# Side-chain requirements of a minibinder against an archaeal ester cyclase

The surface that the binder covers on the ester cyclase of a Euryarchaeota archaeon is built largely from two helical segments and the loops around them. It combines nonpolar side chains with arginines and exposed backbone. The binder is a helical miniprotein of 89 residues. All structures and binding effects described here are computed, not measured.

Target sequence: MEERTSLFPLVPSIRPRGASRPMHSQDSAQIAEALFDAFNAHDLDRLEALTSDGFLGIGPDSPDLRMGRRGGRAWAAAYFAGFPDSKWTKERIFGQDAAFVLQVIYSGTHTGAFGGAETIPPTNKTLRVPATFVGIARNGKIEDLRGYWDRLLVLRQLGLVPDGS

Starting binder sequence: SKLERLIELLESGEKMKEAEEISKELLRELENDDEIGNDPGTREVMALLFFIYFYASVVSPSGDRPPSPSGRRFLRAIAARIRELIAEQ

Here is the predicted structure of the unmutated complex.
Amino acid sequence: MEERTSLFPLVPSIRPRGASRPMHSQDSAQIAEALFDAFNAHDLDRLEALTSDGFLGIGPDSPDLRMGRRGGRAWAAAYFAGFPDSKWTKERIFGQDAAFVLQVIYSGTHTGAFGGAETIPPTNKTLRVPATFVGIARNGKIEDLRGYWDRLLVLRQLGLVPDGS
Amino acid sequence: SKLERLIELLESGEKMKEAEEISKELLRELENDDEIGNDPGTREVMALLFFIYFYASVVSPSGDRPPSPSGRRFLRAIAARIRELIAEQ
Repeated sequence: MEERTSLFPLVPSIRPRGASRPMHSQDSAQIAEALFDAFNAHDLDRLEALTSDGFLGIGPDSPDLRMGRRGGRAWAAAYFAGFPDSKWTKERIFGQDAAFVLQVIYSGTHTGAFGGAETIPPTNKTLRVPATFVGIARNGKIEDLRGYWDRLLVLRQLGLVPDGS
Repeated sequence: SKLERLIELLESGEKMKEAEEISKELLRELENDDEIGNDPGTREVMALLFFIYFYASVVSPSGDRPPSPSGRRFLRAIAARIRELIAEQ
């Protein structure tokens, strides 16, 4: 009965052979969901707690500098202070093994003191910026996070650089 | 000090490439400072340094491009806030 094994290797006949314990994709996606929720709650303590002690983060706001837990917290704090209505709108989250992807639209209006300083006048400009975060999560903590967005768009929307081209 | 030099650069709005490098160095130093790194004042300075680094890295990617008039006002406001934080110490 050769037909059963040739073109249709009853390919579905591949059985899981034994227990392999790779990092579950659901676990990394759940960490990404927690990151999303903590950001939208403006919960700096929870955002920091989601990171490992050796956490390294980088994004367009710090293009040649990997920051640790302190820098990651400071980054979020700056946006929450300057943009008290900061919000991520979820476009998609998925994970595979330790890796996750979080795609959002960031929105916020500059009505607060950027960086927490009351002497920095708000521009009342609105940000709407597509952003993608690629992360590595292990042992329930984010170990590495890299952000991708158009940093020039941010400053143009704030009116802090000329519209150029 | 690096911080005093940075404040001068923000107030003048000149040499944004130097401001980028100083803010980057200060961010790295404060990230690794276990004695003061979690102090509320230090956390605010780090947040301000992030914006300085971010802004400077955009306006001076390959040379010293001067900030726009609104950018100059914003940089001066950041400098004033850092001076206030230092004075509170």

Initially, the binder's second helix lies along target residues Asp64 to Gly71, its third reaches across to target Arg151 and Leu155, and its fourth covers target Ile120. Each step makes swaps in the template, meaning the best design so far.

## 1. Lys24 to Tyr and Leu27 to Tyr

In the second helix, Lys24 hydrogen-bonds to the backbone of target Asp64, and Leu27 rests against target Leu65 and Met67. When both become tyrosine, predicted binding gets much worse, and the template stands.

Tyr24 stays against the target loop without the hydrogen bond, while Tyr27 exchanges target Leu65 for Gly71. Binder Glu31 also loses contacts, suggesting that the rings crowd this edge of the interface.

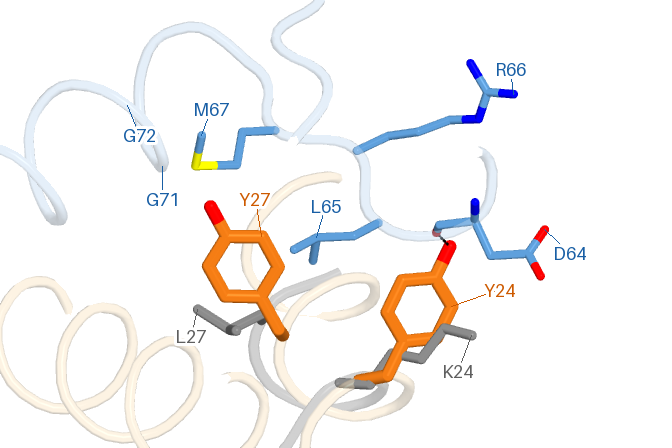
Lys24 to Tyr and Leu27 to Tyr, with old side chains in gray, new ones in orange, and target residues including Asp64, Leu65, Met67 and Gly71 in blue. Throughout, dashed lines are the polar contacts of just the one model drawn; the text follows the consensus of the predictions, so the two can differ.

## 2. Arg28 to Tyr and Ala47 to Tyr

Arg28 only grazes target Asp64 and Leu65, while Ala47, in the third helix, meets target Ala78. Predicted binding after these swaps is worse than that of the template, so neither is kept.

Tyr47 extends to target Phe114 and Gly115, but Tyr28 finds no lasting partner, and binder Lys24 trades its backbone hydrogen bond for a salt bridge. The added coverage may not repay the disturbance along the second helix.

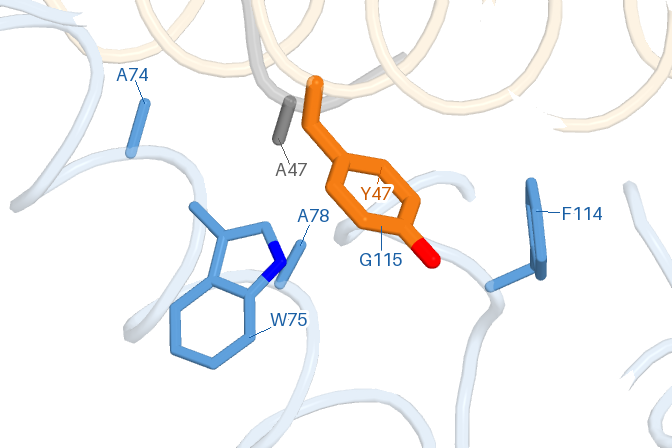
Ala47 to Tyr beside target Ala78, Phe114 and Gly115.

## 3. Asn38 to Val and Ser57 to Gln

Asn38, in a binder loop, hydrogen-bonds to target Arg70. Ser57, in the third helix, bonds to target Arg151 and touches target Pro63. The variant is predicted to bind far less strongly than the template and is discarded.

It cannot be placed reliably on the target, so its contacts are unknown. Valine's side chain cannot hydrogen-bond, and glutamine may be too long for the serine site; either could be responsible.

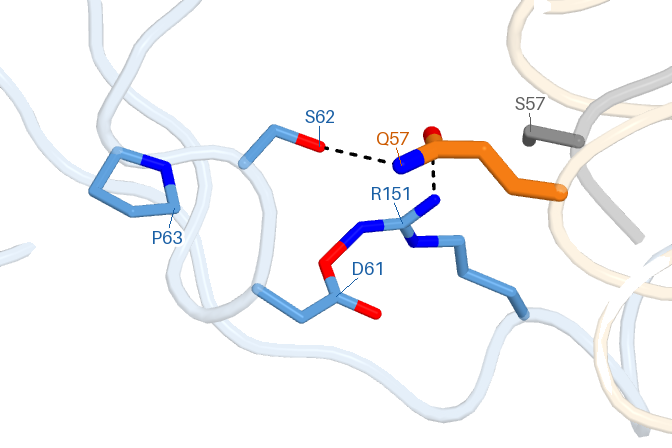
Ser57 to Gln near target Pro63 and Arg151.

## 4. Tyr53 to Phe and Glu84 to Leu

Tyr53, in the third helix, lies against target Ser62, Pro63 and Leu65 and bonds to the backbone of target Asp64. Glu84, in the fourth, brushes target Thr119. With both swaps installed, the design is expected to prove a superior binder, and it becomes the template.

Phe53 retains target Ser62 and Leu65, and Leu84 remains peripheral. Binder Arg28 now bonds to the target Asp64 backbone, while the backbones of binder Leu30 and Asp33 engage target Arg70. Removing the hydroxyl may let this edge settle differently, although neither swap is tested alone.

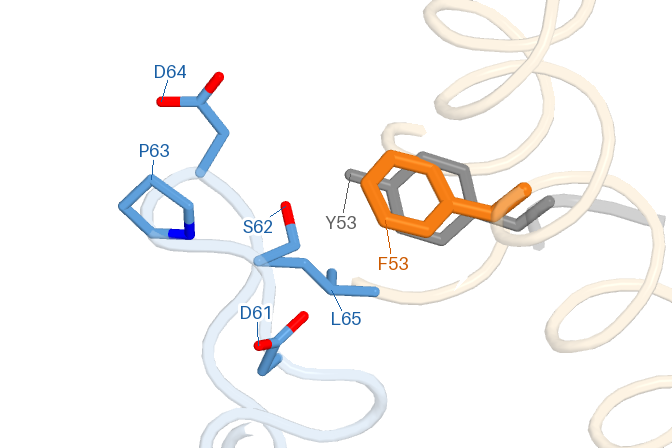
Tyr53 to Phe beside the target loop from Asp61 to Leu65.

## 5. Leu30 to Val and Leu84 to Phe

Leu30 bonds through its backbone to target Arg70, and Leu84 has only glancing contact with target Thr119. The modelled complex with this variant holds less tightly than with the template, which is retained.

Val30 keeps the bond, Phe84 makes no persistent contact, and binder Met46 leaves target Arg70. Valine suits helices less well than leucine and might disturb local packing.

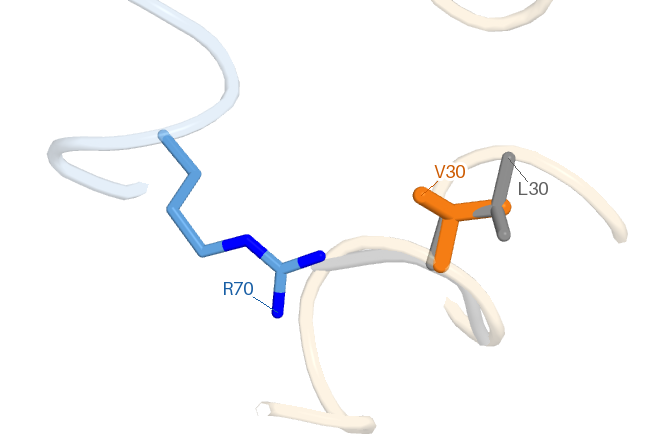
Leu30 to Val near target Arg70.

## 6. Glu31 to Lys and Val58 to Arg

Glu31, in the second helix, hydrogen-bonds to the backbone of target Gly68, Arg70 and Gly71. Val58, in the third, nestles against target Arg151, Leu152 and Leu155. When both become basic residues, predicted binding gets much worse, and the swaps are dropped.

No dependable arrangement emerges. Lysine cannot accept hydrogen bonds from the amides at the start of a target helix, and arginine would bring like charge toward target Arg151, so both swaps are plausible causes.

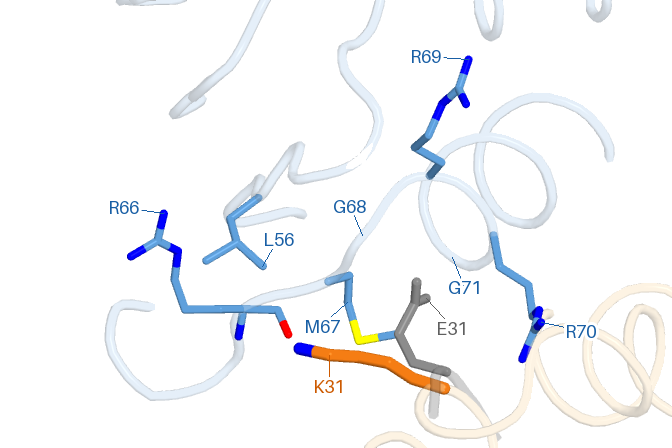
Glu31 to Lys, with the variant laid onto the earlier design's pose, near target Gly68, Arg70 and Gly71.

## 7. Tyr55 to Asn and Ser57 to Met

In the third helix, Tyr55 leans on target Leu155 and Ser57 bonds to target Arg151. Computed binding after these swaps is far worse than that of the template, which stays.

The binder shifts on the target. Asn55 has no stable partner, Met57 meets target Leu160, and binder Leu27 leaves target Leu65 and Met67. Losing a ring, enlarging the serine, or both may unseat the helix.

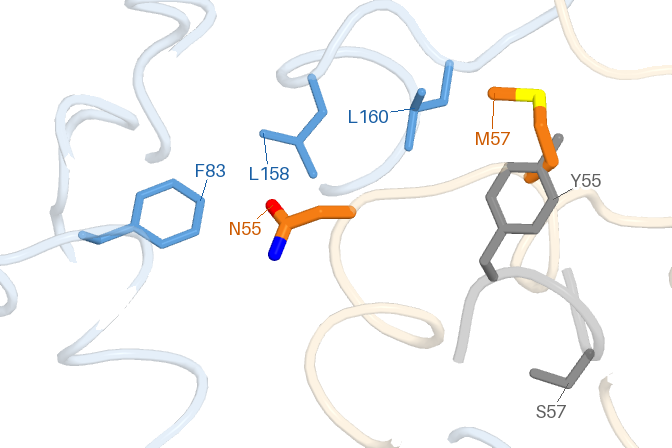
Tyr55 to Asn and Ser57 to Met, with the old binder laid onto the new pose, near target Phe83, Leu158 and Leu160.

## 8. Ser70 to Ala and Ile78 to Val

In the fourth helix, Ser70 bonds to the backbone of target Gly159, and Ile78 contacts target Ile120. The variant is predicted to bind more strongly than the template and replaces it.

Ala70 only skims target Gly159 and Leu160. Val78 keeps the contact with target Ile120, which binder Arg81 now joins. Smaller side chains may let the helix sit closer, and alanine may stabilize it, but the contributions cannot be separated.

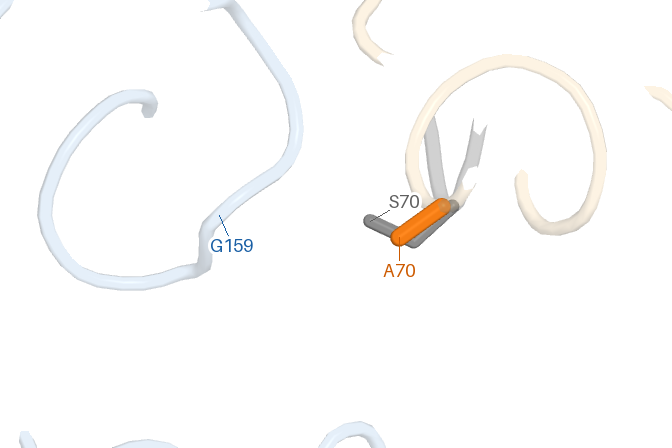
Ser70 to Ala beside target Gly159.

## 9. Leu27 to Ala and Val58 to Arg

Leu27 covers target Leu65 and Met67, while Val58 meets target Arg151, Leu152 and Leu155. With these swaps installed, the design is expected to prove a far inferior binder and is set aside.

Its position on the target is uncertain. Arg58 is shared with step 6, which casts suspicion on a long cation beside target Arg151, though shortening binder Leu27 could also cost hydrophobic contact.

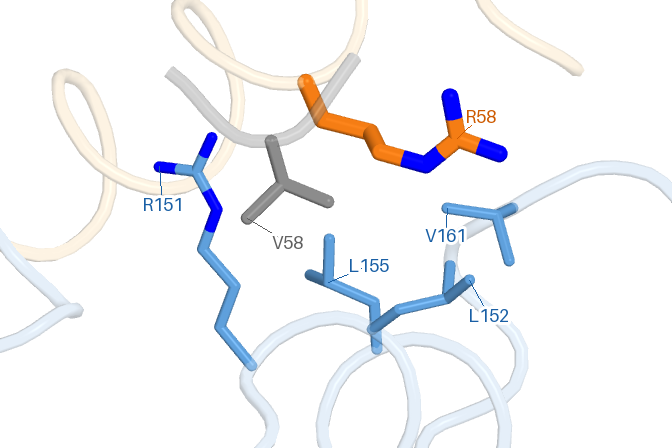
Val58 to Arg among target Arg151, Leu152, Leu155 and Val161.

## 10. Lys24 to Met and Phe54 to Ile

Lys24 touches target Leu65, and Phe54, in the third helix, lies against target Arg151, Val154 and Leu155. The variant's complex is predicted to hold far less tightly, leaving the template unchanged.

Met24 contacts target Asp64 and Leu65. Ile54 gains target Pro60 and Trp75 but loses target Val154, and binder Phe51 parts from target Leu160. A branched side chain may fill this site less well than a flat ring, although the methionine could share the blame.

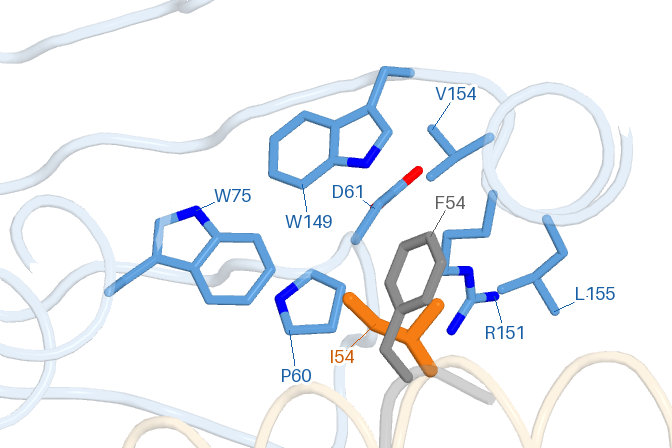
Phe54 to Ile among target Pro60, Trp75, Arg151, Val154 and Leu155.

## 11. Arg28 to Gln and Phe51 to Trp

Arg28 bonds to the backbone of target Asp64, and Phe51, in the third helix, contacts target Leu160. With this pair of swaps, predicted binding gets worse, and the template stands.

Gln28 preserves the bond and adds target Leu65. Trp51 leaves target Leu160 for target Tyr79, Phe83, Phe114 and Leu158, while binder Glu44, Met46 and Arg65 lose contacts. Accommodating the larger ring may loosen the fit elsewhere.

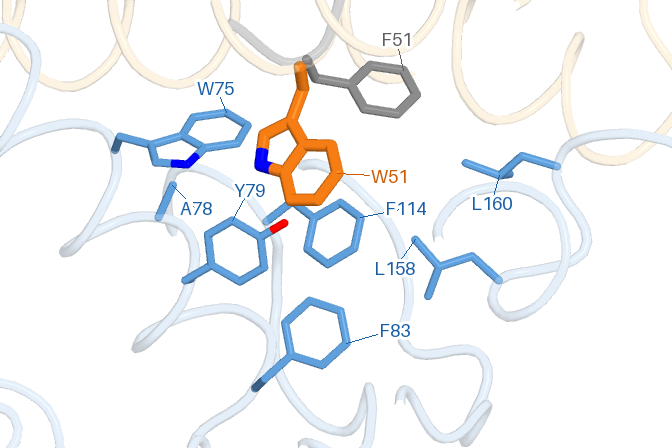
Phe51 to Trp among target Tyr79, Phe83, Phe114, Leu158 and Leu160.

## 12. Arg28 to Gln and Gly37 to Asp

Arg28, the partner of target Asp64, is now swapped together with Gly37, a loop residue without regular target contact. Modelled binding afterwards is worse than that of the template, and neither swap is kept.

Asp37 forms a salt bridge with target Arg70, and Gln28 bonds instead to the backbone of target Arg66. These apparently favorable contacts do not explain the decline.

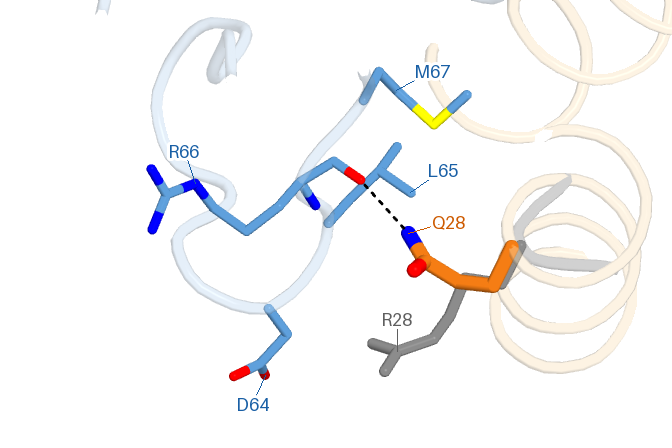
Arg28 to Gln beside target Asp64, Leu65 and Arg66.

## 13. Arg28 to Gln and Phe54 to Asp

In the template, Arg28 holds the target Asp64 backbone and Phe54 covers target Arg151, Val154 and Leu155. The variant is predicted to bind less strongly and is not carried forward.

Gln28 keeps the bond. Asp54 forms a salt bridge with target Arg151 but gives up target Val154 and Leu155, possibly a poor exchange. Since steps 11 to 13 all include Gln28, losing the arginine could also contribute to each decline.

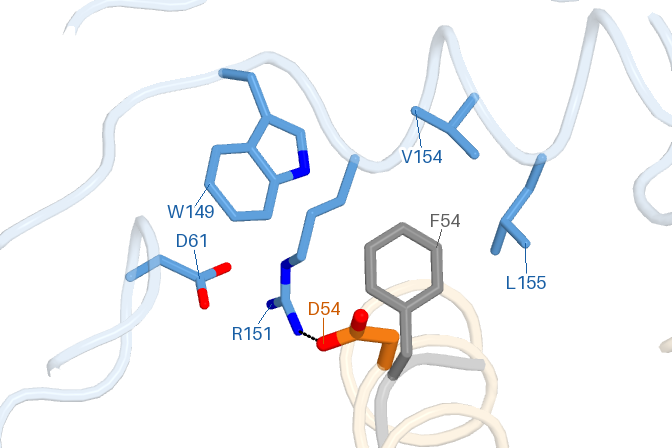
Phe54 to Asp near target Arg151, Val154 and Leu155.

## 14. Val58 to Pro and Ala70 to Val

Val58 sits against target Arg151, Leu152 and Leu155, and Ala70 lies at the fringe of target Gly159 and Leu160. With both swaps installed, the design is expected to prove a much poorer binder, so the template remains.

Pro58 loses target Leu152, Val70 stays marginal, and binder Leu27, Arg28 and Leu30 lose contacts farther away. Proline lacks the amide hydrogen that helices use, so a distortion may spread across the interface.

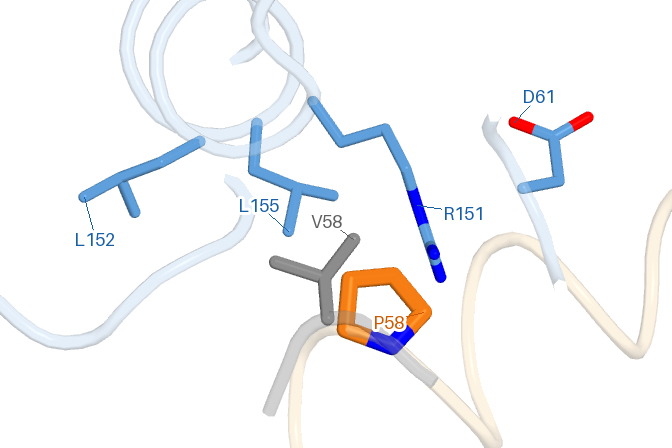
Val58 to Pro near target Arg151, Leu152 and Leu155.

## 15. Ser57 to Pro and Pro67 to Val

Ser57 bonds to target Arg151, while Pro67, in a binder loop, lightly brushes target Leu160 and Pro162. The variant's complex is computed to hold far less tightly than the template's, and the swaps are rejected.

Pro57 scarcely reaches target Arg151, Val67 has no consistent contact, and the second helix again loses interactions. The missing hydrogen bond and strain in the third helix are both plausible reasons.

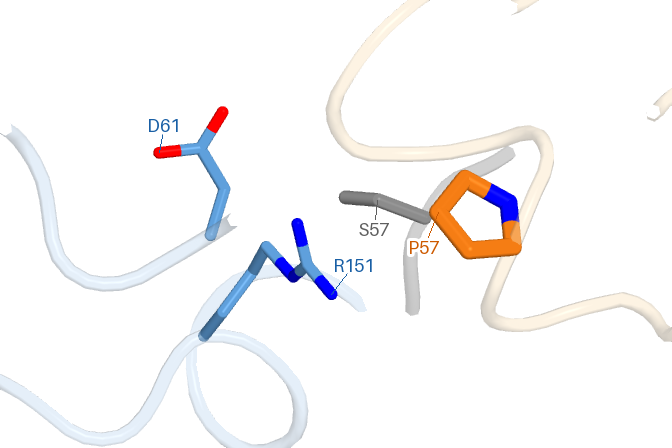
Ser57 to Pro near target Asp61 and Arg151.

## 16. Gly37 to Thr and Glu44 to Leu

Gly37 has no lasting target partner, and Glu44, early in the third helix, touches target Ala117. With these swaps, predicted binding stays about where it was, and the template is kept.

Thr37 remains unengaged, and Leu44 just grazes target Gly115. Gains elsewhere, such as binder Ala47 meeting target Phe114, may offset losses along the second helix.

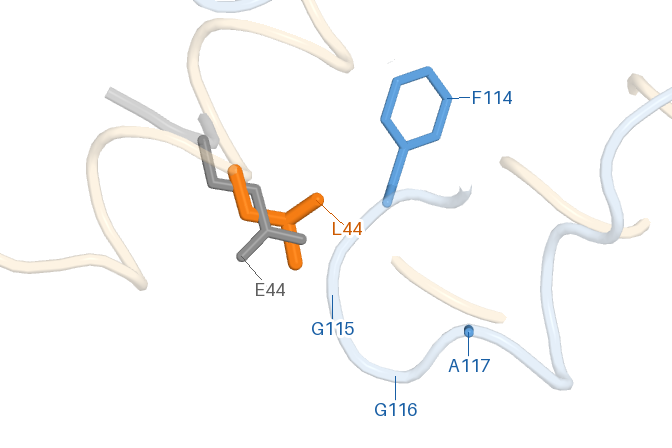
Glu44 to Leu beside the target loop from Phe114 to Ala117.

## The resulting design and what the predictions favor

The best design is the template from step 8, carrying Tyr53 to Phe, Ser70 to Ala, Ile78 to Val and Glu84 to Leu. It is predicted to bind far better than the starting design, and its interface is modelled with confidence.

Final binder sequence: SKLERLIELLESGEKMKEAEEISKELLRELENDDEIGNDPGTREVMALLFFIFFYASVVSPSGDRPPSPAGRRFLRAVAARIRLLIAEQ

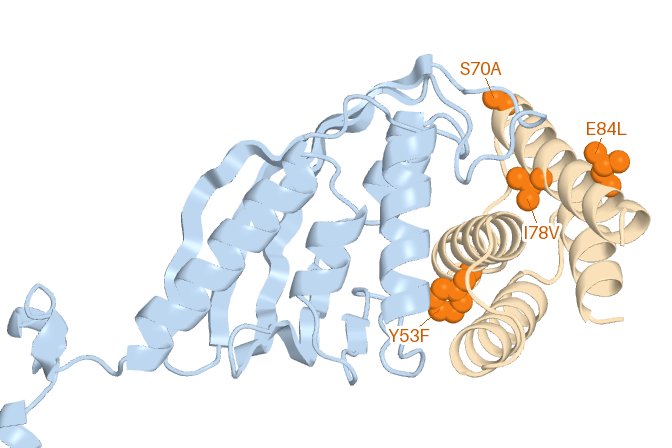
The final complex, with the target in pale blue, the binder in pale orange, and side chains that differ from the start as orange spheres.

The predictions favor an aromatic face on the binder's third helix: Phe50 against target Met67 and Trp75, Phe51 against target Leu160, Phe53 against target Leu65, and Phe54 and Tyr55 around target Leu155. Beside target Arg151, they favor a small hydrogen-bonding residue at binder position 57 and a compact nonpolar one at 58. Every variant with a longer side chain or proline at either position fares far worse in prediction.

On the second helix, the favored arrangement has Lys24 and Leu27 over target Leu65, Arg28 bonded to the target Asp64 backbone, and acidic Glu31 at the backbone of target Gly68 and Gly71. On the fourth, it has a small Ala70, with nonpolar Phe74, Ala77 and Val78 around target Ile120. Binder positions 37 and 44 appear to tolerate some change.

Because all swaps come in pairs, these preferences remain inferences. The predictions argue against positive charge at binder positions 31 and 58, tyrosines at 24 and 27, and replacing the ring at 54. They also give no reason to pursue a new salt bridge or a larger ring at the expense of the existing fit.